User: The target is an excisionase family DNA-binding protein from Actinomycetota.

Target sequence: MPAELVGALKTIVEHLRAGHGVSVASLQAELTTVEAAELLNVSRPHLIKLVDGGALPFRMVGTHRRLRLVDVLAYRDRQDAAAREALDELTRQAEDLGLYD

Starting antibody Fv, numbered sequentially along each chain: VH: EVQLQESGPSLVKPSQTLSLTCSVTGDSVSNGVWSWIRKFPGNKLEYMGYIDLSGITLYHPSLKSRISITRDTSKNQYYLQLNSVTTEDTATYYCASGGLKVWGAGTTVTVSS VL: DIVLTQSPATLSVTPGDSVSLSCRASQSVDSAVHWYQQKSHESPRLLIKYATERASGIPSRFSGSGSGTDFTLSINSVETEDFGMYFCQQTYDLPRTFGGGTKLEIK

Folding the sequences together gives this model.
Amino acid sequence: MPAELVGALKTIVEHLRAGHGVSVASLQAELTTVEAAELLNVSRPHLIKLVDGGALPFRMVGTHRRLRLVDVLAYRDRQDAAAREALDELTRQAEDLGLYD
Amino acid sequence: EVQLQESGPSLVKPSQTLSLTCSVTGDSVSNGVWSWIRKFPGNKLEYMGYIDLSGITLYHPSLKSRISITRDTSKNQYYLQLNSVTTEDTATYYCASGGLKVWGAGTTVTVSS
Amino acid sequence: DIVLTQSPATLSVTPGDSVSLSCRASQSVDSAVHWYQQKSHESPRLLIKYATERASGIPSRFSGSGSGTDFTLSINSVETEDFGMYFCQQTYDLPRTFGGGTKLEIK
């Protein structure tokens, strides 16, 4: 068994033992606008505005937009980071108002 | 019809913060991707960053430690802050809609003591 | 960052000439290259999107071609209002980057 595959299997087993689900996908996979919108939990019109406004890289295949999975995941990471920062700010404001001991 | 207009100081001293405002008419600032671009002396353009529909930002890596783009939906404006400026930040600053189809007139900012 | 190299830096022509401006990317950007014109004292204007698609209101004397790493903006029969700066931009990868520009000037 190739060493690269052994490392991946160990990671999968560790997640399953912790009770987590596992998803495997190619980093070179491409998504339609519908698939990208679903992954980002936004409407397709919202996703189109992001793409056409340059917030998400894409290429054309005929008349259809295609997005690389890695770029969509990178955008999702920025969504998650922004949500975490907003939560931290709310906590700091509560501390400033004396809502925690 | 979407229109954009920059406003702010034309002269900023080194080490200070450059603050610019883009006023948007003809669309809501919450409905699009809104960008800042600058043109240096010598005609070099740099895409500085954007703020999008969800308020998510992305900044040019060389500016990441000192740039902030924010918006105010009640005033229909978005903003650029660039901290700790040097003379190398002397440029004409533009705001632009997503896809860079509509640009403001540009505002020239000189960083000098 | 993807570097876009434009050549020539300056192109001197007489009105009526046909010209081609080059934009070369440091890696493949598929067709995600856009062209802008900037005349003196004006804001940039979008000419061509996605290598070949003219933006609304752009005269048919402007055309774009290329894919991958090599892109060309062609102006058939240059008019006096065409003199100015021309920039290419890529939106294939973040951050978006511009070329250094080509100045189109009267001979």

Expert: None of these binders has been made or tested, so every structure and binding effect here is a prediction.

User: What happens with heavy D52M + light D30T?

Expert: Predicted affinity decreases sharply. In the starting design, heavy D52 lies against target L50 and Y75 and hydrogen-bonds to Y75, while light D30 forms a salt bridge with target R59. The variant cannot be placed reliably on the target. Neither new side chain is a carboxylate, which may be the problem, but the pair does not reveal which substitution is responsible.

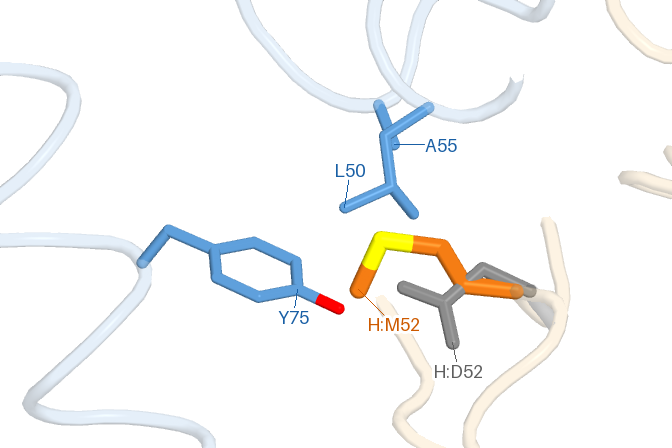
Heavy D52M, laid onto the earlier design's pose near target L50, A55 and Y75, with the old side chain gray, the new one orange and target residues blue. Each close-up shows one of several predicted models, with close polar atoms joined by dashes; the description keeps to bonds found in a majority of the models.

User: What about heavy G99W, in CDR-H3?

Expert: It is predicted to be neutral. The glycine only grazes target D52 and G53. Tryptophan hydrogen-bonds to the backbone of target D52 and covers that residue along with G53, G54 and F58. Heavy I56 and T57 also reach target R78, while light R96 loses its contact with target G54. The ring fits, but the added contact brings no net gain, and the starting design stays.

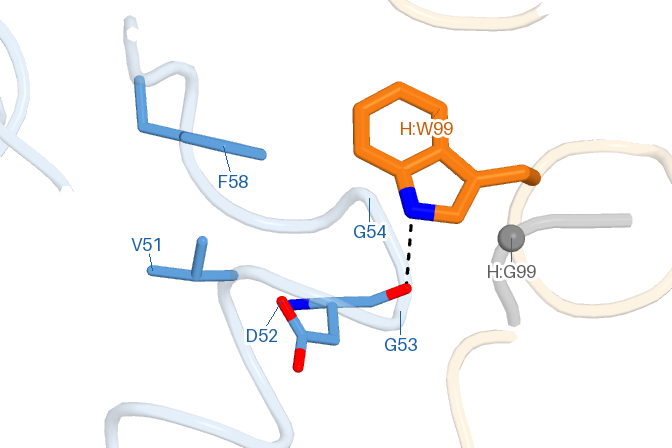
Heavy G99W beside target D52, G53, G54 and F58.

User: And light Y50V?

Expert: Predicted affinity is essentially unchanged. This CDR-L2 tyrosine rests against target F58, whereas the shorter valine makes no lasting contact. That aromatic pairing apparently contributes little. The substitution is not kept.

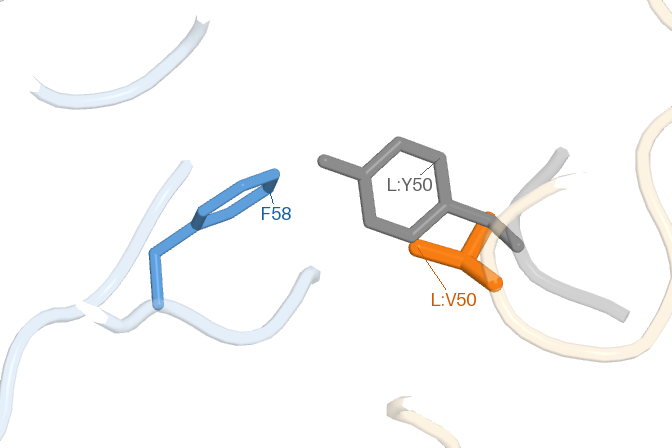
Light Y50V near target F58.

User: How does heavy L53I fare?

Expert: It is expected to be a weaker binder than the starting design. In CDR-H2, leucine sits against target H46, K49 and L50. Isoleucine keeps H46 and K49 but loses L50, perhaps because branching closer to the backbone changes its reach. New contacts from heavy I56 to target R78 and from the heavy G99 backbone to target G53 do not compensate, so leucine stays.

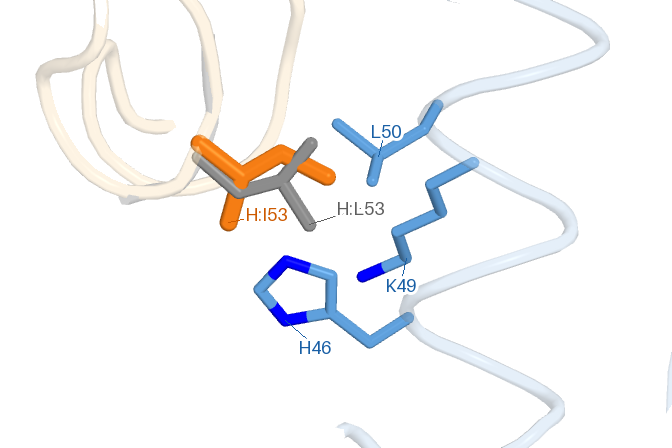
Heavy L53I with target H46, K49 and L50.

User: What does heavy L58F do?

Expert: Predicted affinity increases, making this the best design so far. Both side chains lie against target R78, but a flat aromatic ring may suit arginine better, offering a broad face and possibly a cation–π interaction. Heavy I56 also meets R78, and the heavy T57 backbone hydrogen-bonds to it. Those neighboring contacts appeared with heavy G99W too, without benefit, so they are unlikely to be the whole explanation.

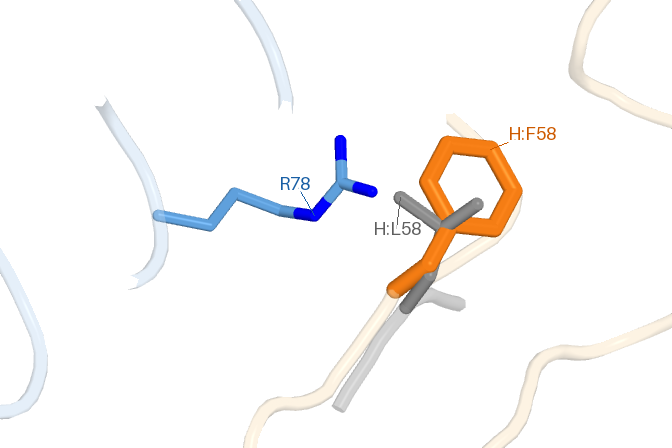
Heavy L58F next to target R78.

User: With that carried forward, what about heavy D52Y?

Expert: It ranks far lower than the best design so far. The aspartate touches target L50 and hydrogen-bonds to target Y75, and with tyrosine no dependable binding arrangement emerges. Together with the methionine result, this suggests a tight site that needs a short hydrogen-bond acceptor. Aspartate is retained.

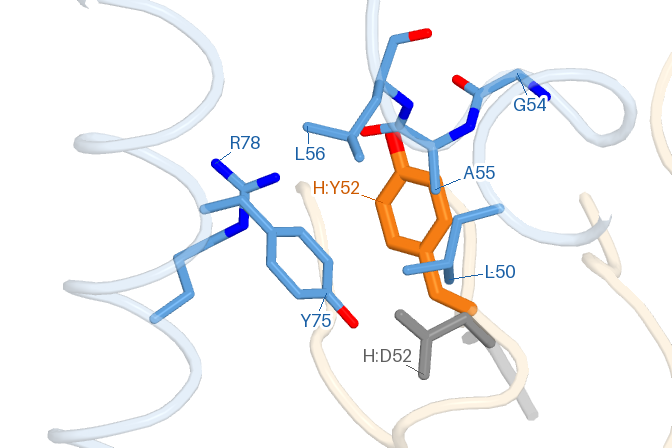
Heavy D52Y, laid onto the earlier design's pose among target L50, A55, Y75 and R78.

User: What comes of heavy N31D + light T91S?

Expert: The pair is predicted to be beneficial and becomes the best design so far. Before and after, heavy position 31 only brushes target K49, and light position 91 only brushes target P57. Light R96 loses its close contact with target G54. A negative charge near the lysine could help, but the contacts do not explain the gain, and neither substitution can be credited alone.

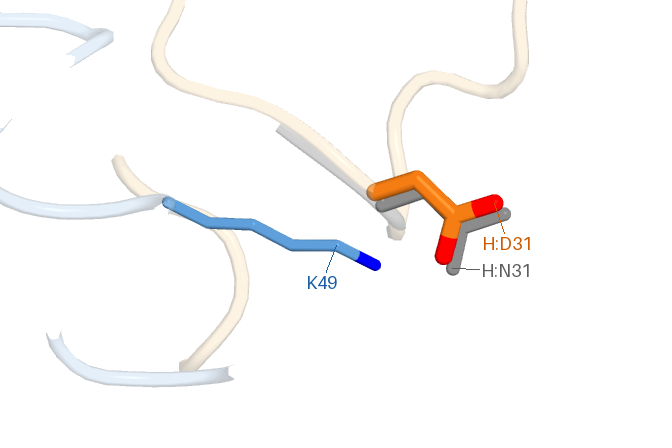
Heavy N31D near target K49.

User: And heavy V33S + light R96S?

Expert: This variant is expected to be a much weaker binder, and both substitutions are dropped. Heavy V33, in CDR-H1, covers target G53 and A55, while serine reaches only G53. Light R96, in CDR-L3, skims target G53 and G54, and its replacement has no stable contact. Light Y92 also loses a hydrogen bond to target R68, although light D30 recovers a salt bridge with target R59 that had lapsed. Smaller side chains may leave this target loop poorly covered, but their separate effects are unknown.

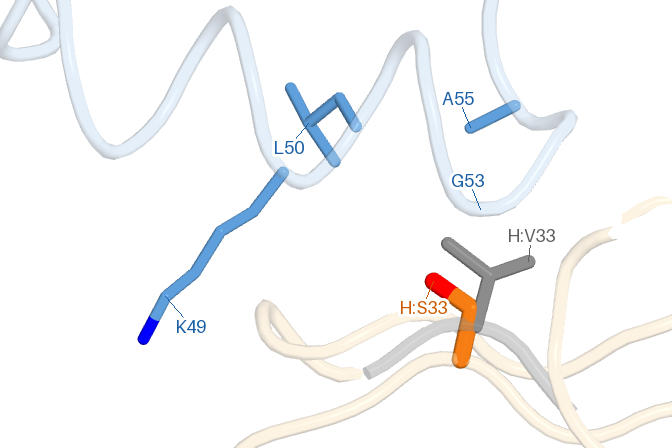
Heavy V33S with target K49, L50, G53 and A55.

User: How does heavy S54F compare?

Expert: It ranks about level with the best design so far. The CDR-H2 serine hydrogen-bonds to target H46, whereas phenylalanine nestles against target V42, H46 and L50. Hydrophobic contact seems to replace the polar bond at roughly equal value, and serine stays.

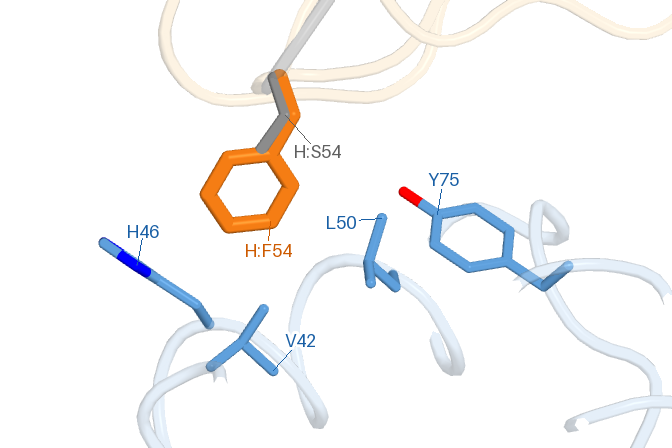
Heavy S54F beside target V42, H46 and L50.

User: What is the effect of heavy G99N?

Expert: Predicted affinity increases, and this is now the best design so far. The glycine has a backbone-to-backbone hydrogen bond with target G53. Asparagine keeps it, presses against G53 and adds a hydrogen bond to the backbone of target D52. Light R96 gains one to the backbone of target G54, while light Y50 leaves target F58. Tryptophan also bonded to target D52, in an earlier background, without benefit. The advantage may therefore lie in a compact amide that lets the neighboring backbone bonds coexist.

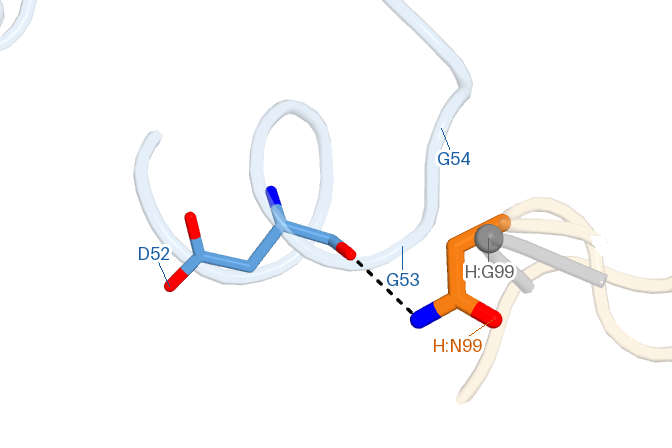
Heavy G99N with target D52, G53 and G54.

User: What about heavy S30A?

Expert: The substitution is predicted to be neutral and is not kept. Neither serine nor alanine at this CDR-H1 position engages the target consistently, so removing the hydroxyl probably costs the interface nothing.

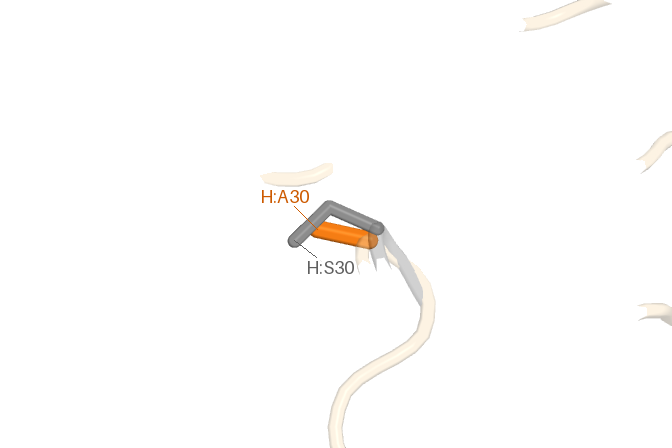
Heavy S30A, with no target residue close enough to be drawn.

User: And heavy S54F, now that heavy N99 is in place?

Expert: Predicted affinity again holds steady. The hydrogen bond to target H46 gives way to ring contacts with target V42, H46 and L50. The exchange appears even in both backgrounds, and serine remains.

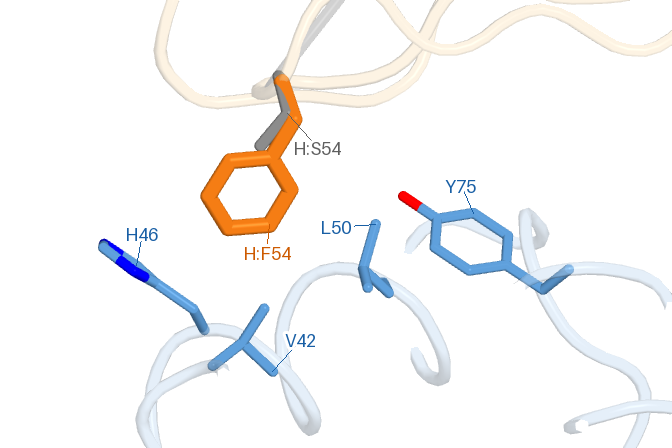
Heavy S54F against target V42, H46 and L50.

User: What happens with light S31K + light R96F?

Expert: The variant ranks about the same, so neither is adopted. Light position 31, in CDR-L1, stays clear of the target as serine or lysine. Light R96 lies against target G54 and hydrogen-bonds to its backbone, and phenylalanine keeps the contact without the bond. Covering the glycine may be enough.

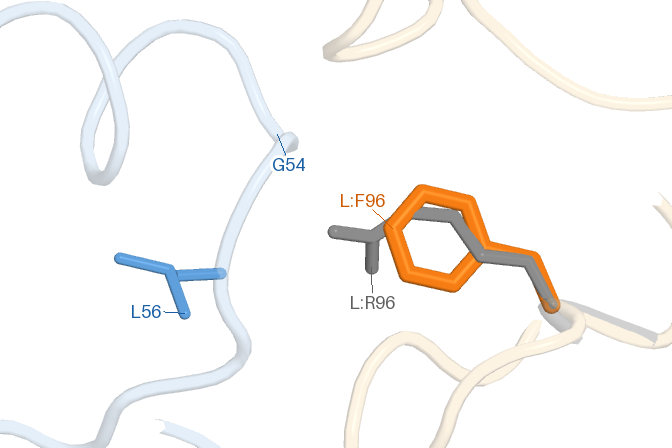
Light R96F near target G54 and L56.

User: How about heavy S54F + light R96F?

Expert: Together they are predicted to be neutral. The hydrogen bonds to target H46 and G54 disappear, leaving heavy F54 against target V42, H46 and L50, and light F96 against target G54. Nonpolar contact seems an adequate substitute at both sites at once, and the best design so far stands.

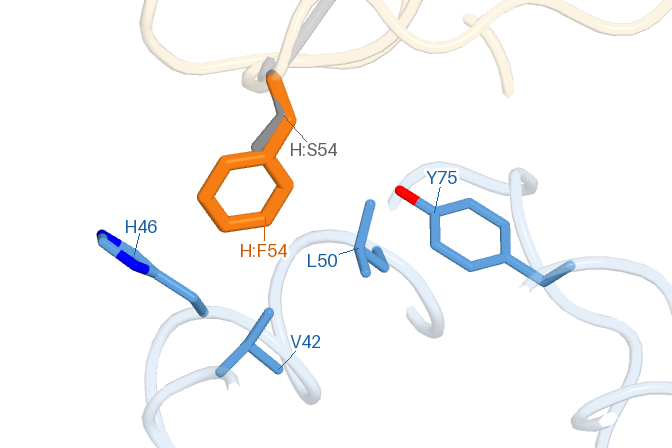
Heavy S54F in the paired variant, with target V42, H46 and L50.

User: And light R96F alone?

Expert: It is expected to bind about as well, and is not kept. Phenylalanine again touches target G54 without arginine's hydrogen bond, and light Y50 returns to target F58. The positive charge thus seems dispensable when a large side chain remains.

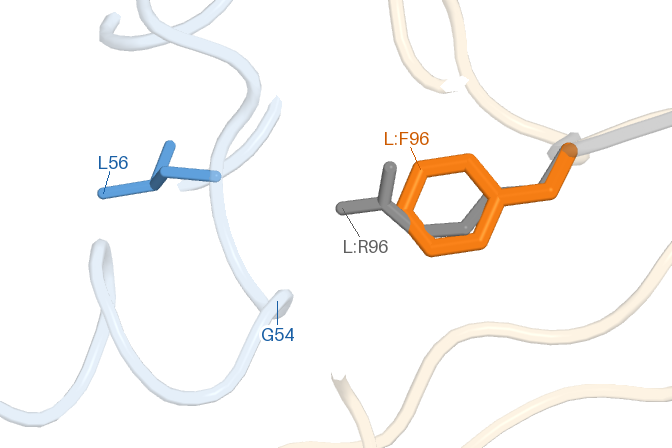
Light R96F alone, beside target G54 and L56.

User: Which design is best overall, and what does this target want?

Expert: The best carries heavy N31D + heavy L58F + heavy G99N + light T91S. It is expected to be a much stronger binder than the starting design, and its interface is modelled with confidence.

Its sequence: VH: EVQLQESGPSLVKPSQTLSLTCSVTGDSVSDGVWSWIRKFPGNKLEYMGYIDLSGITFYHPSLKSRISITRDTSKNQYYLQLNSVTTEDTATYYCASGNLKVWGAGTTVTVSS VL: DIVLTQSPATLSVTPGDSVSLSCRASQSVDSAVHWYQQKSHESPRLLIKYATERASGIPSRFSGSGSGTDFTLSINSVETEDFGMYFCQQSYDLPRTFGGGTKLEIK

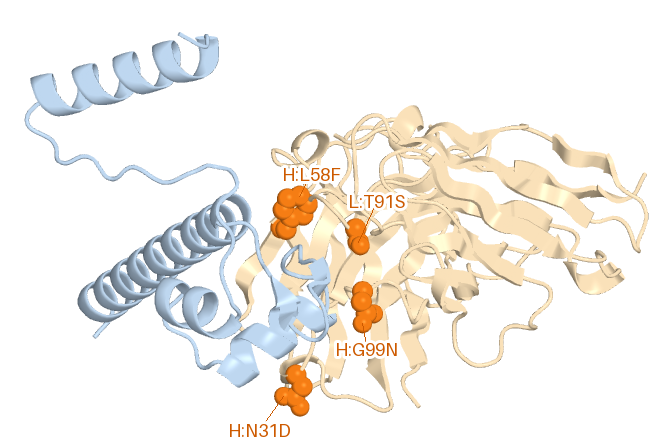
The final complex, with the target pale blue, the binder pale orange and side chains that differ from the start shown as orange spheres.

The predictions favor an interface built around CDR-H2: a short acceptor, heavy D52, for target Y75; leucine at heavy 53 for target H46, K49 and L50; and an aromatic ring at heavy 58 for target R78, supported by heavy Y50, I56 and T57. Along the target stretch from D52 to A55, they favor a compact hydrogen-bonding amide at heavy 99, with heavy V33 and a large residue at light 96 as cover. Heavy D31 and light S91 are supported only as a pair. Light Y92 and D93 engage target R68, and light L94 meets target P57, though no step varies them.

Heavy 54 accepts serine or phenylalanine, and heavy 30, light 31 and light 50 tolerate the changes tried. The predictions argue against bulk at heavy 52, isoleucine at heavy 53, and shrinking heavy 33 and light 96 to serine together.